# Nanobody design review: a Dermatophilaceae COQ10 START domain protein

The target was the Coenzyme Q-binding protein COQ10 START domain-containing protein from Dermatophilaceae.

Target sequence: MAVTLIRIVGARPPAVWAAVCDFAAHAHAMPRTTIWCDAGAPGVDWRFVARRRVGPLRVDDTMRITYWSPLGEGDEPESGHFELVREGPQLAGWAQIAVEPGPTRSSTRLTWREEVTSARLPLLTRPRVLRRAADVATARFFDHAIDHFSAAARSIEAGR

Starting nanobody, numbered sequentially along the chain: DVQLVESGGGSVQAGGSLRLSCAASGRTSDIFRVAWFRQAPGKEREFVVAITWFSRYTSYADSVKGRFTISVDNAKDTVYLQMNSLKPEDTAVYYCAAPLLARRRTPADYYWGLGTQVTVSS

A model of the two together, with the target as the first chain:
């Protein structure tokens, strides 16, 4: 099952978009993690890799952008939207992210929808009970990550 | 795959109302955002309105603000476009569209419906 998180962030959409799209800086939300990005600006087929150490093991999580509608462009310049897929080697899945104006001019509505599974051991998420537990844990993990993105966005806005 | 089917088009006199429907089927859990576009004869397709499925955030083109309202019925996987105070310049084929989903290997694009004709006479 996909996990859907919707949060109101106390920063303006450009600052939130900048924070969310600074993929290299996402390592700050995760312990023992570094991010390696493709050259150039994000866009369709642009990749980044989250490399994490778990004890003696190195786990790589490769993500590729499959949809890119940056804030300030197109028919809806007040909003930004991107999607990605996970290309493994250990994780599979997808994510959908929207950065939209919030209920006030100084706030942002951040929608983060994601499904993550094990690429090598898909049976870990097949049983309904294990799937529900994994979905709850995934939601808590990304809720924590959104707190970090929110703090980063507020920092960007203040240092302007 | 997601399929989008528009309905509810027709002819009305200026000042009238129509309600368009966009019924989604297939992998509808993949839908994130739905938009309406329109294309008049000899003109390029233009954005009308969009709604984010889960947050209900809406974005309207200036030309339709205050006259058009978009909504979602999750139980029916259907998006509605209520069009009030219609003008002759609203005459067009109206298309429902959704961005291609991340789980596909296709380039970024939209799933498009076949369109429904709206004609507003003077």
């Amino acid at each position: 099952m996909a996990v859907t998180l919707i949060r109101i962030v106390g920063a303006r959409p450009p600052a939130v978009w900048a924070a969310v799209c600074d993929f290299a800086a996402h390592a700050h939300a995760m312990p023992r993690t570094t991010i390696w990005c493709d050259a150039g600006a994000p866009g369709v087929d642009w990749r980044f890799v989250a490399r994490r150490r778990v004890g003696p093991l190195r786990v790589d999580d490769t993500m590729r952008i499959t949809y890119w509608s940056p804030l300030g462009e197109g028919d809806e310049p007040e909003s930004g939207h991107f999607e990605l897929v996970r290309e493994g080697p250990q994780l599979a899945g997808w994510a959908q992210i929207a950065v939209e104006p919030g209920p006030t001019r100084s706030s942002t509505r951040l929608t983060w929808r994601e499904e993550v599974t094990s690429a090598r051991l898909p049976l870990l998420t097949r049983p309904r009970v294990l799937r529900r537990a994994a979905d709850v844990a995934t939601a808590r993990f990304f809720d924590h990550a959104i707190d970090h993105f929110s703090a980063a966005a507020r920092s960007i806005e203040a240092g302007r | 795959d997601v399929q989008l089917v528009e309905s509810g088009g027709g002819s009305v006199q200026a000042g009238g109302s129509l309600r368009l429907s966009c019924a989604a089927s297939g992998r509808t859990s993949d839908i994130f955002r739905v938009a309406w576009f329109r294309q008049a004869p000899g003109k390029e397709r233009e954005f009308v309105v969009a709604i984010t499925w889960f947050s209900r955030y809406t974005s309207y083109a200036d030309s339709v603000k205050g006259r058009f309202t978009i909504s979602v019925d999750n139980a029916k996987d259907t998006v509605y476009l209520q069009m009030n105070s219609l003008k002759p310049e609203d005459t067009a084929v109206y298309y429902c569209a959704a961005p291609l989903l991340a789980r596909r290997r296709t380039p970024a694009d939209y799933y498009w419906g076949l369109g429904t004709q709206v004609t507003v006479s003077s």

All structures and binding outcomes here were computed rather than measured.

## 1. Positions 50 and 55

The first design changed A to L at position 50 and S to A at position 55, both in CDR2. Its parent, the starting nanobody, had no reliable pose from which to read contacts. Predicted binding was reduced. The variant could not be placed either, leaving the loss unexplained.

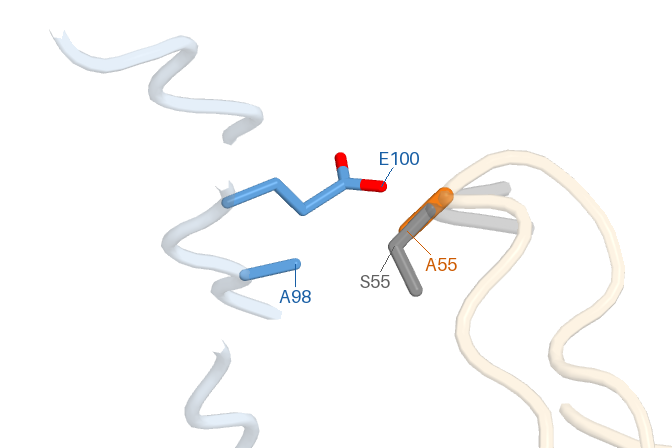
S to A at position 55 near target A98 and E100, with the parent overlaid on the new pose (old side chain gray, new orange, target blue). Only one of the repeated predictions is pictured each time, with dashes for its possible hydrogen bonds; only those that persist from model to model count as bonds in the text.

## 2. Positions 33 and 99

R to L at position 33 in CDR1 removed a charge, and P to F at position 99 in CDR3 added an aromatic ring. The design scored below the parent. Neither had a dependable pose to show why.

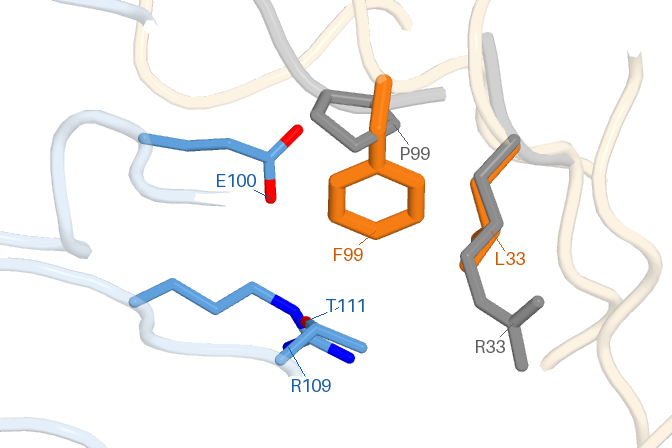
R to L at position 33 and P to F at position 99 near target E100, R109 and T111, with the parent overlaid on the new pose.

## 3. Positions 54 and 103

The starting sequence next received F to I at position 54 in CDR2 and R to G at position 103 in CDR3. The pair was predicted to be damaging. Placement remained too uncertain to assign contacts.

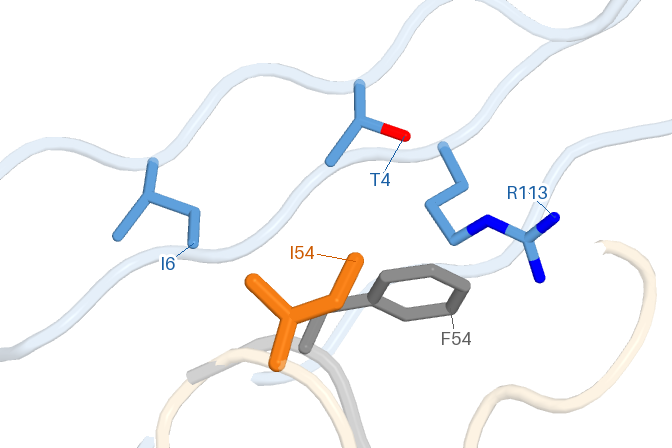
F to I at position 54 beside target T4, I6 and R113.

## 4. Positions 52 and 103

R to G at position 103 was repeated, now with T to N at position 52 in CDR2. Predicted binding was greatly improved, and this design became the parent.

A defined pose emerged. Binder N52 lay against target E100 and hydrogen-bonded to it, while binder G103 formed a backbone-to-backbone hydrogen bond with target T66. Asparagine may reach the carboxylate better than threonine does. The contrast with design 3 suggests a role for N52, for keeping binder F54, or both, but no edit was isolated.

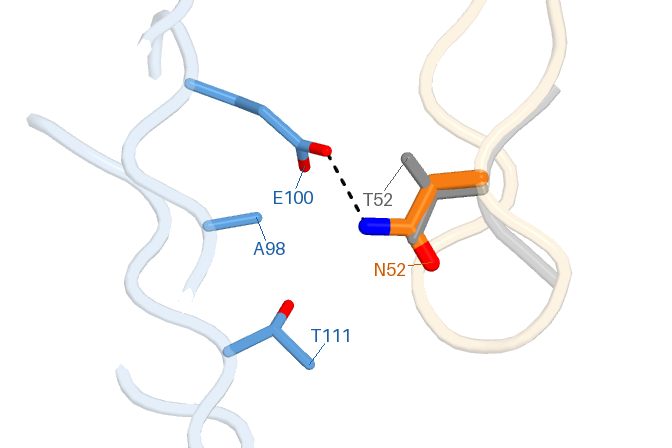
T to N at position 52 with target A98, E100 and T111.

## 5. Positions 32 and 101

The edits were F to W at position 32 in CDR1 and L to F at position 101 in CDR3. The old phenylalanine rested on target strand residues H81, Q96, I97, A98, T111 and R113, and the leucine on Q96. This design scored below the parent.

Binder W32 gained a hydrogen bond to target E83 but lost I97, T111 and R113, while binder F101 added target W94. Elsewhere, packing on target Y67 was gained, but packing on T4 and hydrogen bonds to Q96 and E76 were lost. Tryptophan may be too large to sit as phenylalanine did.

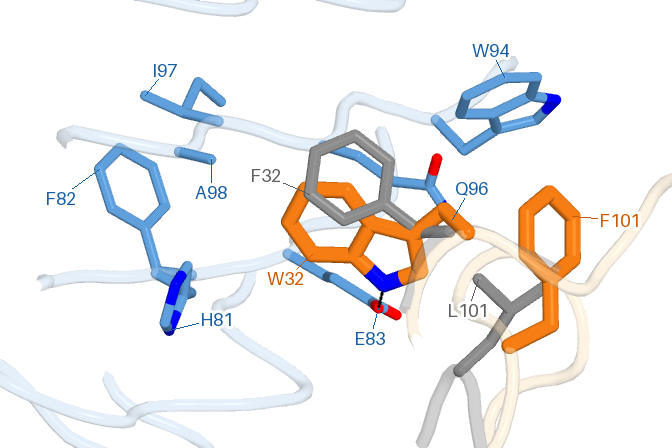
F to W at position 32 and L to F at position 101 among target H81, E83, W94 and Q96.

## 6. Positions 32 and 103

F to E at position 32 replaced the same broadly packed ring, and G to Y at position 103 replaced the glycine bonded to target T66. Predicted binding was sharply reduced, and no reliable pose remained. Burying a carboxylate in place of the ring was probably costly, and tyrosine may have crowded the backbone contact.

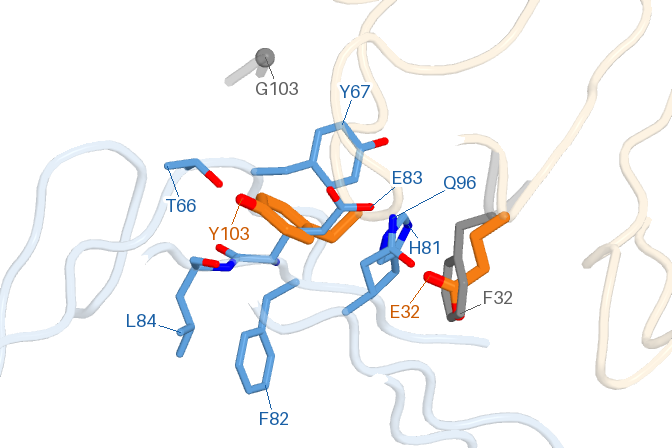
F to E at position 32 and G to Y at position 103, overlaid on the parent's pose near target T66, Y67, H81 and E83.

## 7. Positions 30, 52 and 55

This design combined D to M at position 30 in CDR1, N to V at position 52 and S to D at position 55. Binder D30 had a backbone hydrogen bond to target Q96. The other two hydrogen-bonded to target E100, with the serine also touching R109.

The combination was predicted to be severely damaging, and the pose became uncertain. Valine's side chain cannot hydrogen-bond and aspartate would repel a glutamate, so target E100 plausibly lost both partners.

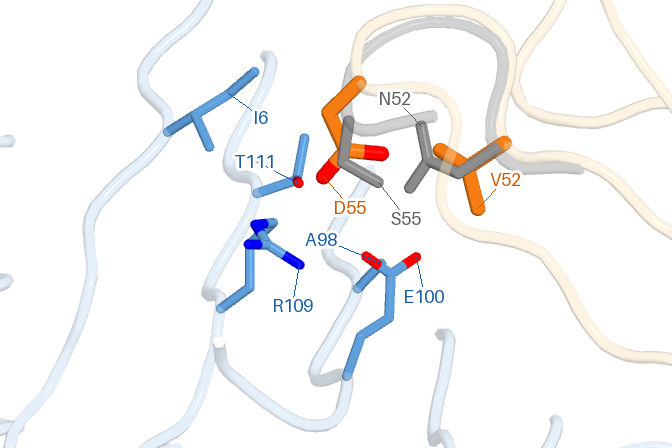
N to V at position 52 and S to D at position 55, overlaid on the parent's pose near target E100 and R109.

## 8. Positions 50, 52 and 59

CDR2 received A to Q at position 50, N to R at position 52 and S to V at position 59. The alanine had grazed target E76, the serine had hydrogen-bonded to it, and the asparagine had bonded to target E100.

The design scored far below the parent and could not be placed with confidence. Although arginine complements glutamate in charge, it may not fit here, and valine gave up the serine's hydroxyl.

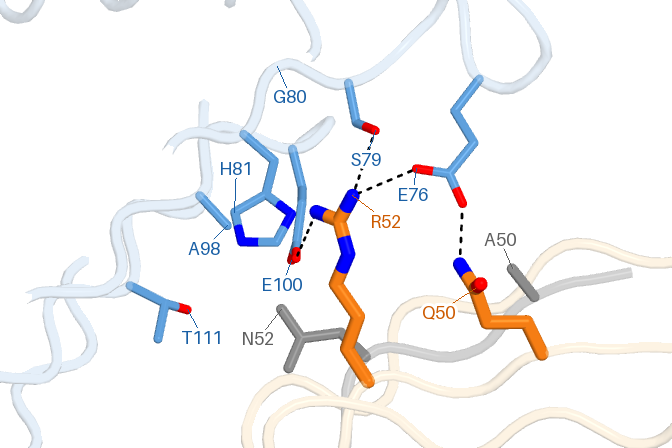
A to Q at position 50 and N to R at position 52 with target E76, H81 and E100.

## 9. Positions 54 and 105

F to V at position 54 accompanied R to Y at position 105 in CDR3. The phenylalanine had packed against target T4 and R113, while the arginine touched target S69 and hydrogen-bonded to the E73 backbone. Predicted binding was greatly reduced, with no trustworthy pose. Valine may be too short to replace the ring, though losing the arginine could also have mattered.

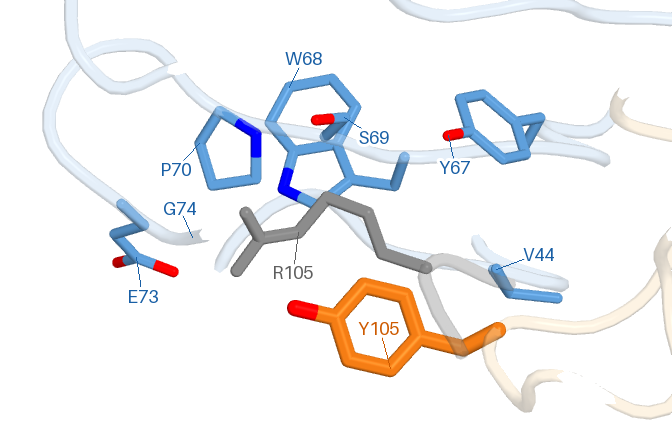
R to Y at position 105, overlaid on the parent's pose near target S69, P70 and E73.

## 10. Positions 57 and 59

In CDR2, Y to F at position 57 was paired with S to D at position 59. The tyrosine had hydrogen-bonded to target E78 and lain against E100 and P101; the serine had bonded to target E76. These edits were predicted to be highly damaging, leaving the pose unresolved. Removing both hydroxyls while adding negative charge beside an acidic target loop is a likely cause.

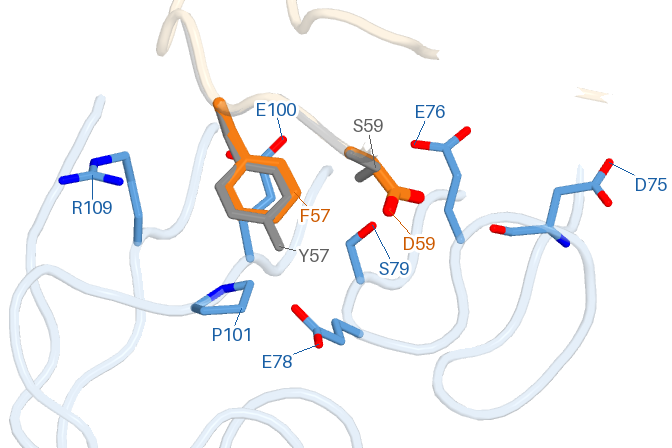
Y to F at position 57 and S to D at position 59, overlaid on the parent's pose near target D75, E76 and E78.

## 11. Positions 31, 33 and 103

The edits were I to P at position 31 in CDR1, R to K at position 33 and G to S at position 103. The old residues respectively brushed target R113, formed a salt bridge with E76 and bonded to the T66 backbone. The design scored above the parent and replaced it.

Binder K33 kept the salt bridge and added packing on target H81. The proline made no lasting contact, and the serine only grazed target V85. Binder Y110 gained target Y67, while backbone hydrogen bonds to target T66, Q96 and R113 disappeared. The new packing, or a stiffer CDR1, may have outweighed those losses.

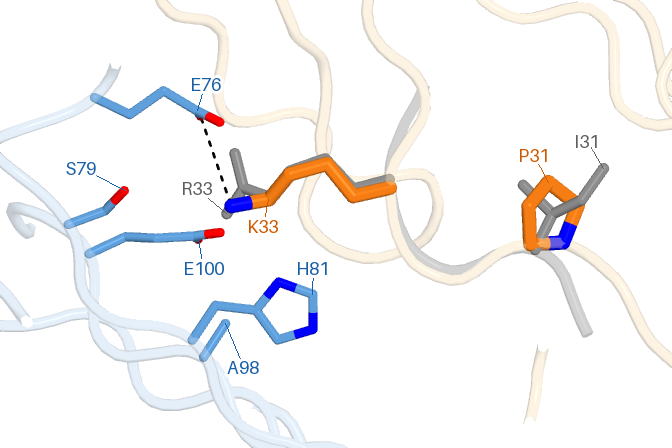
I to P at position 31 and R to K at position 33 with target E76, S79 and H81.

## 12. Positions 99 and 101

P to Y at position 99 came with L to F at position 101. The proline had rested on target Y67, and the leucine on target W94 and Q96. Predicted binding was essentially unchanged, so the parent was kept.

Both new rings preserved those contacts, and the tyrosine added target H81 and a hydrogen bond to E83. Binder F32 lost target I97, perhaps offsetting the gain.

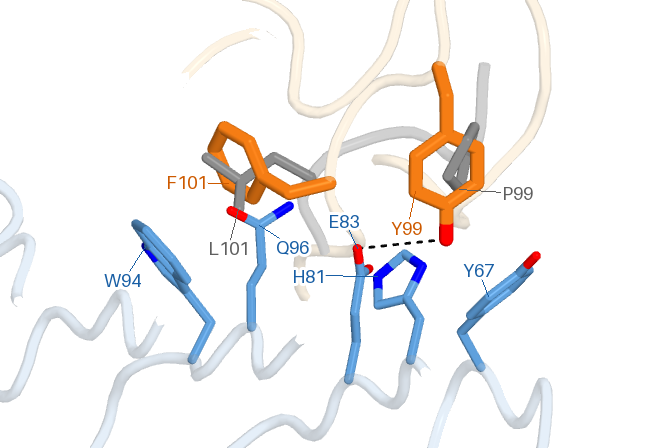
P to Y at position 99 and L to F at position 101 among target Y67, H81, E83, W94 and Q96.

## 13. Positions 33 and 59

K to R at position 33, a reversal, was combined with S to N at position 59. Both old residues engaged target E76, and the lysine also touched H81. The result scored below the parent.

Arginine retained the salt bridge but not target H81, while asparagine touched target E76 without hydrogen-bonding. Either loss could explain the decline.

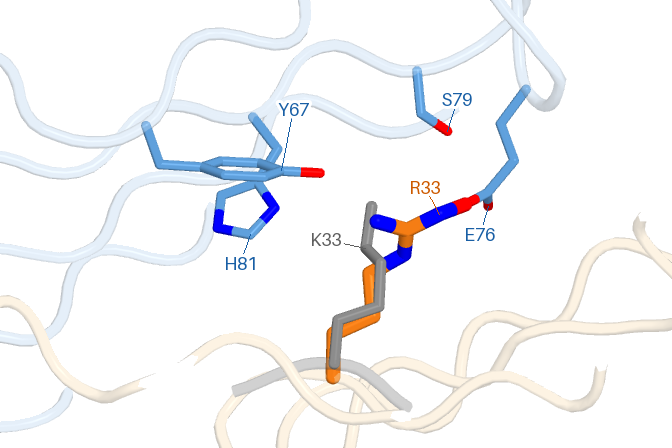
K to R at position 33 beside target Y67, E76, S79 and H81.

## 14. Positions 100 and 105

CDR3 received L to Y at position 100 and R to N at position 105. In this parent, the old residues only skimmed target E83 and R64, respectively. Predicted binding was strongly reduced.

The tyrosine brushed target Y67, the asparagine found no stable partner, and the pose shifted. Binder F32 left target Q96, I97 and A98 for Y67, and binder F54 moved onto target H81 and Q96. The replaced residues may have supported the loop's shape despite their slight contacts.

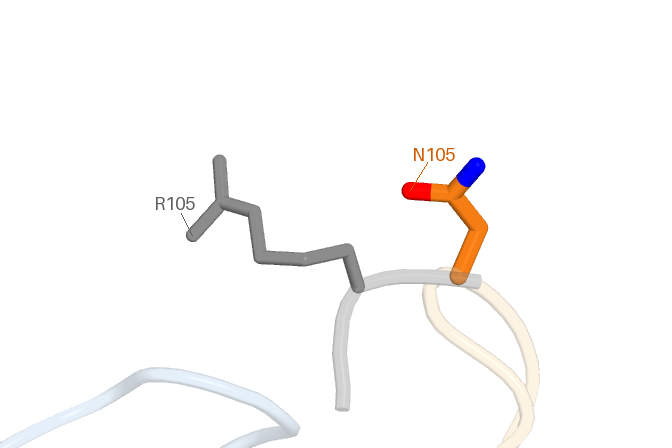
R to N at position 105, with the parent overlaid on the new pose and no target residue near enough to draw.

## 15. Positions 99 and 107

Two CDR3 prolines were edited: P to N at position 99 and P to Q at position 107. The first had packed against target Y67, and the second lightly touched target R64. The pair was predicted to be advantageous and was carried forward.

Binder N99 hydrogen-bonded to target E83 and Q96, and binder Q107 settled against target T66 and V85. Together these probably outweighed the packing lost between binder S59 and target E76, and between binder L101 and target Q96.

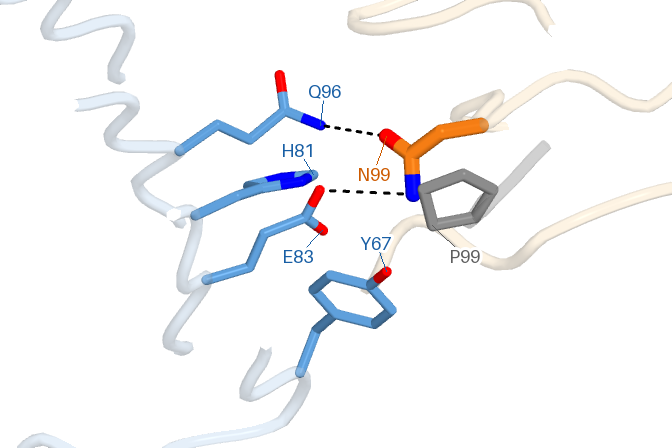
P to N at position 99 with target Y67, H81, E83 and Q96.

## The resulting nanobody and what the target favors

Design 15 was the best overall, scoring far above the start with a confidently modelled interface. It combined the edits of designs 4, 11 and 15, ending with serine at position 103.

Final sequence: DVQLVESGGGSVQAGGSLRLSCAASGRTSDPFKVAWFRQAPGKEREFVVAINWFSRYTSYADSVKGRFTISVDNAKDTVYLQMNSLKPEDTAVYYCAANLLASRRTQADYYWGLGTQVTVSS

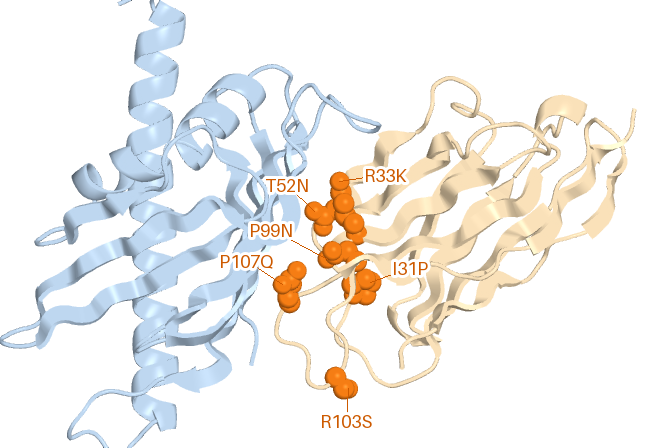
The final complex, with the target pale blue, the binder pale orange and side chains that differ from the start as orange spheres.

The predictions favor hydrogen-bond donors facing the target's glutamates: binder N52 and S55 for target E100, binder N99 for target E83 and nearby Q96, and binder S59 with the positively charged K33 for target E76.

They also favor aromatic and hydrophobic packing, centered on binder F32 across the target's strands. Around it, binder F54 covered target T4 and R113, and binder Y57 covered target E100 and P101. Binder L101 and Y110 met target W94 and Y67, respectively. Binder Q107 added packing on target T66 and V85, as did framework F47 on target D75 and E76.

The predictions argue against acidic residues at binder positions 32, 55 and 59, enlarging F32, shrinking F54, removing the CDR2 donors, and assuming that lightly contacting L100 and R105 are free to change. Because every design combined edits, these preferences for individual positions remain inferences.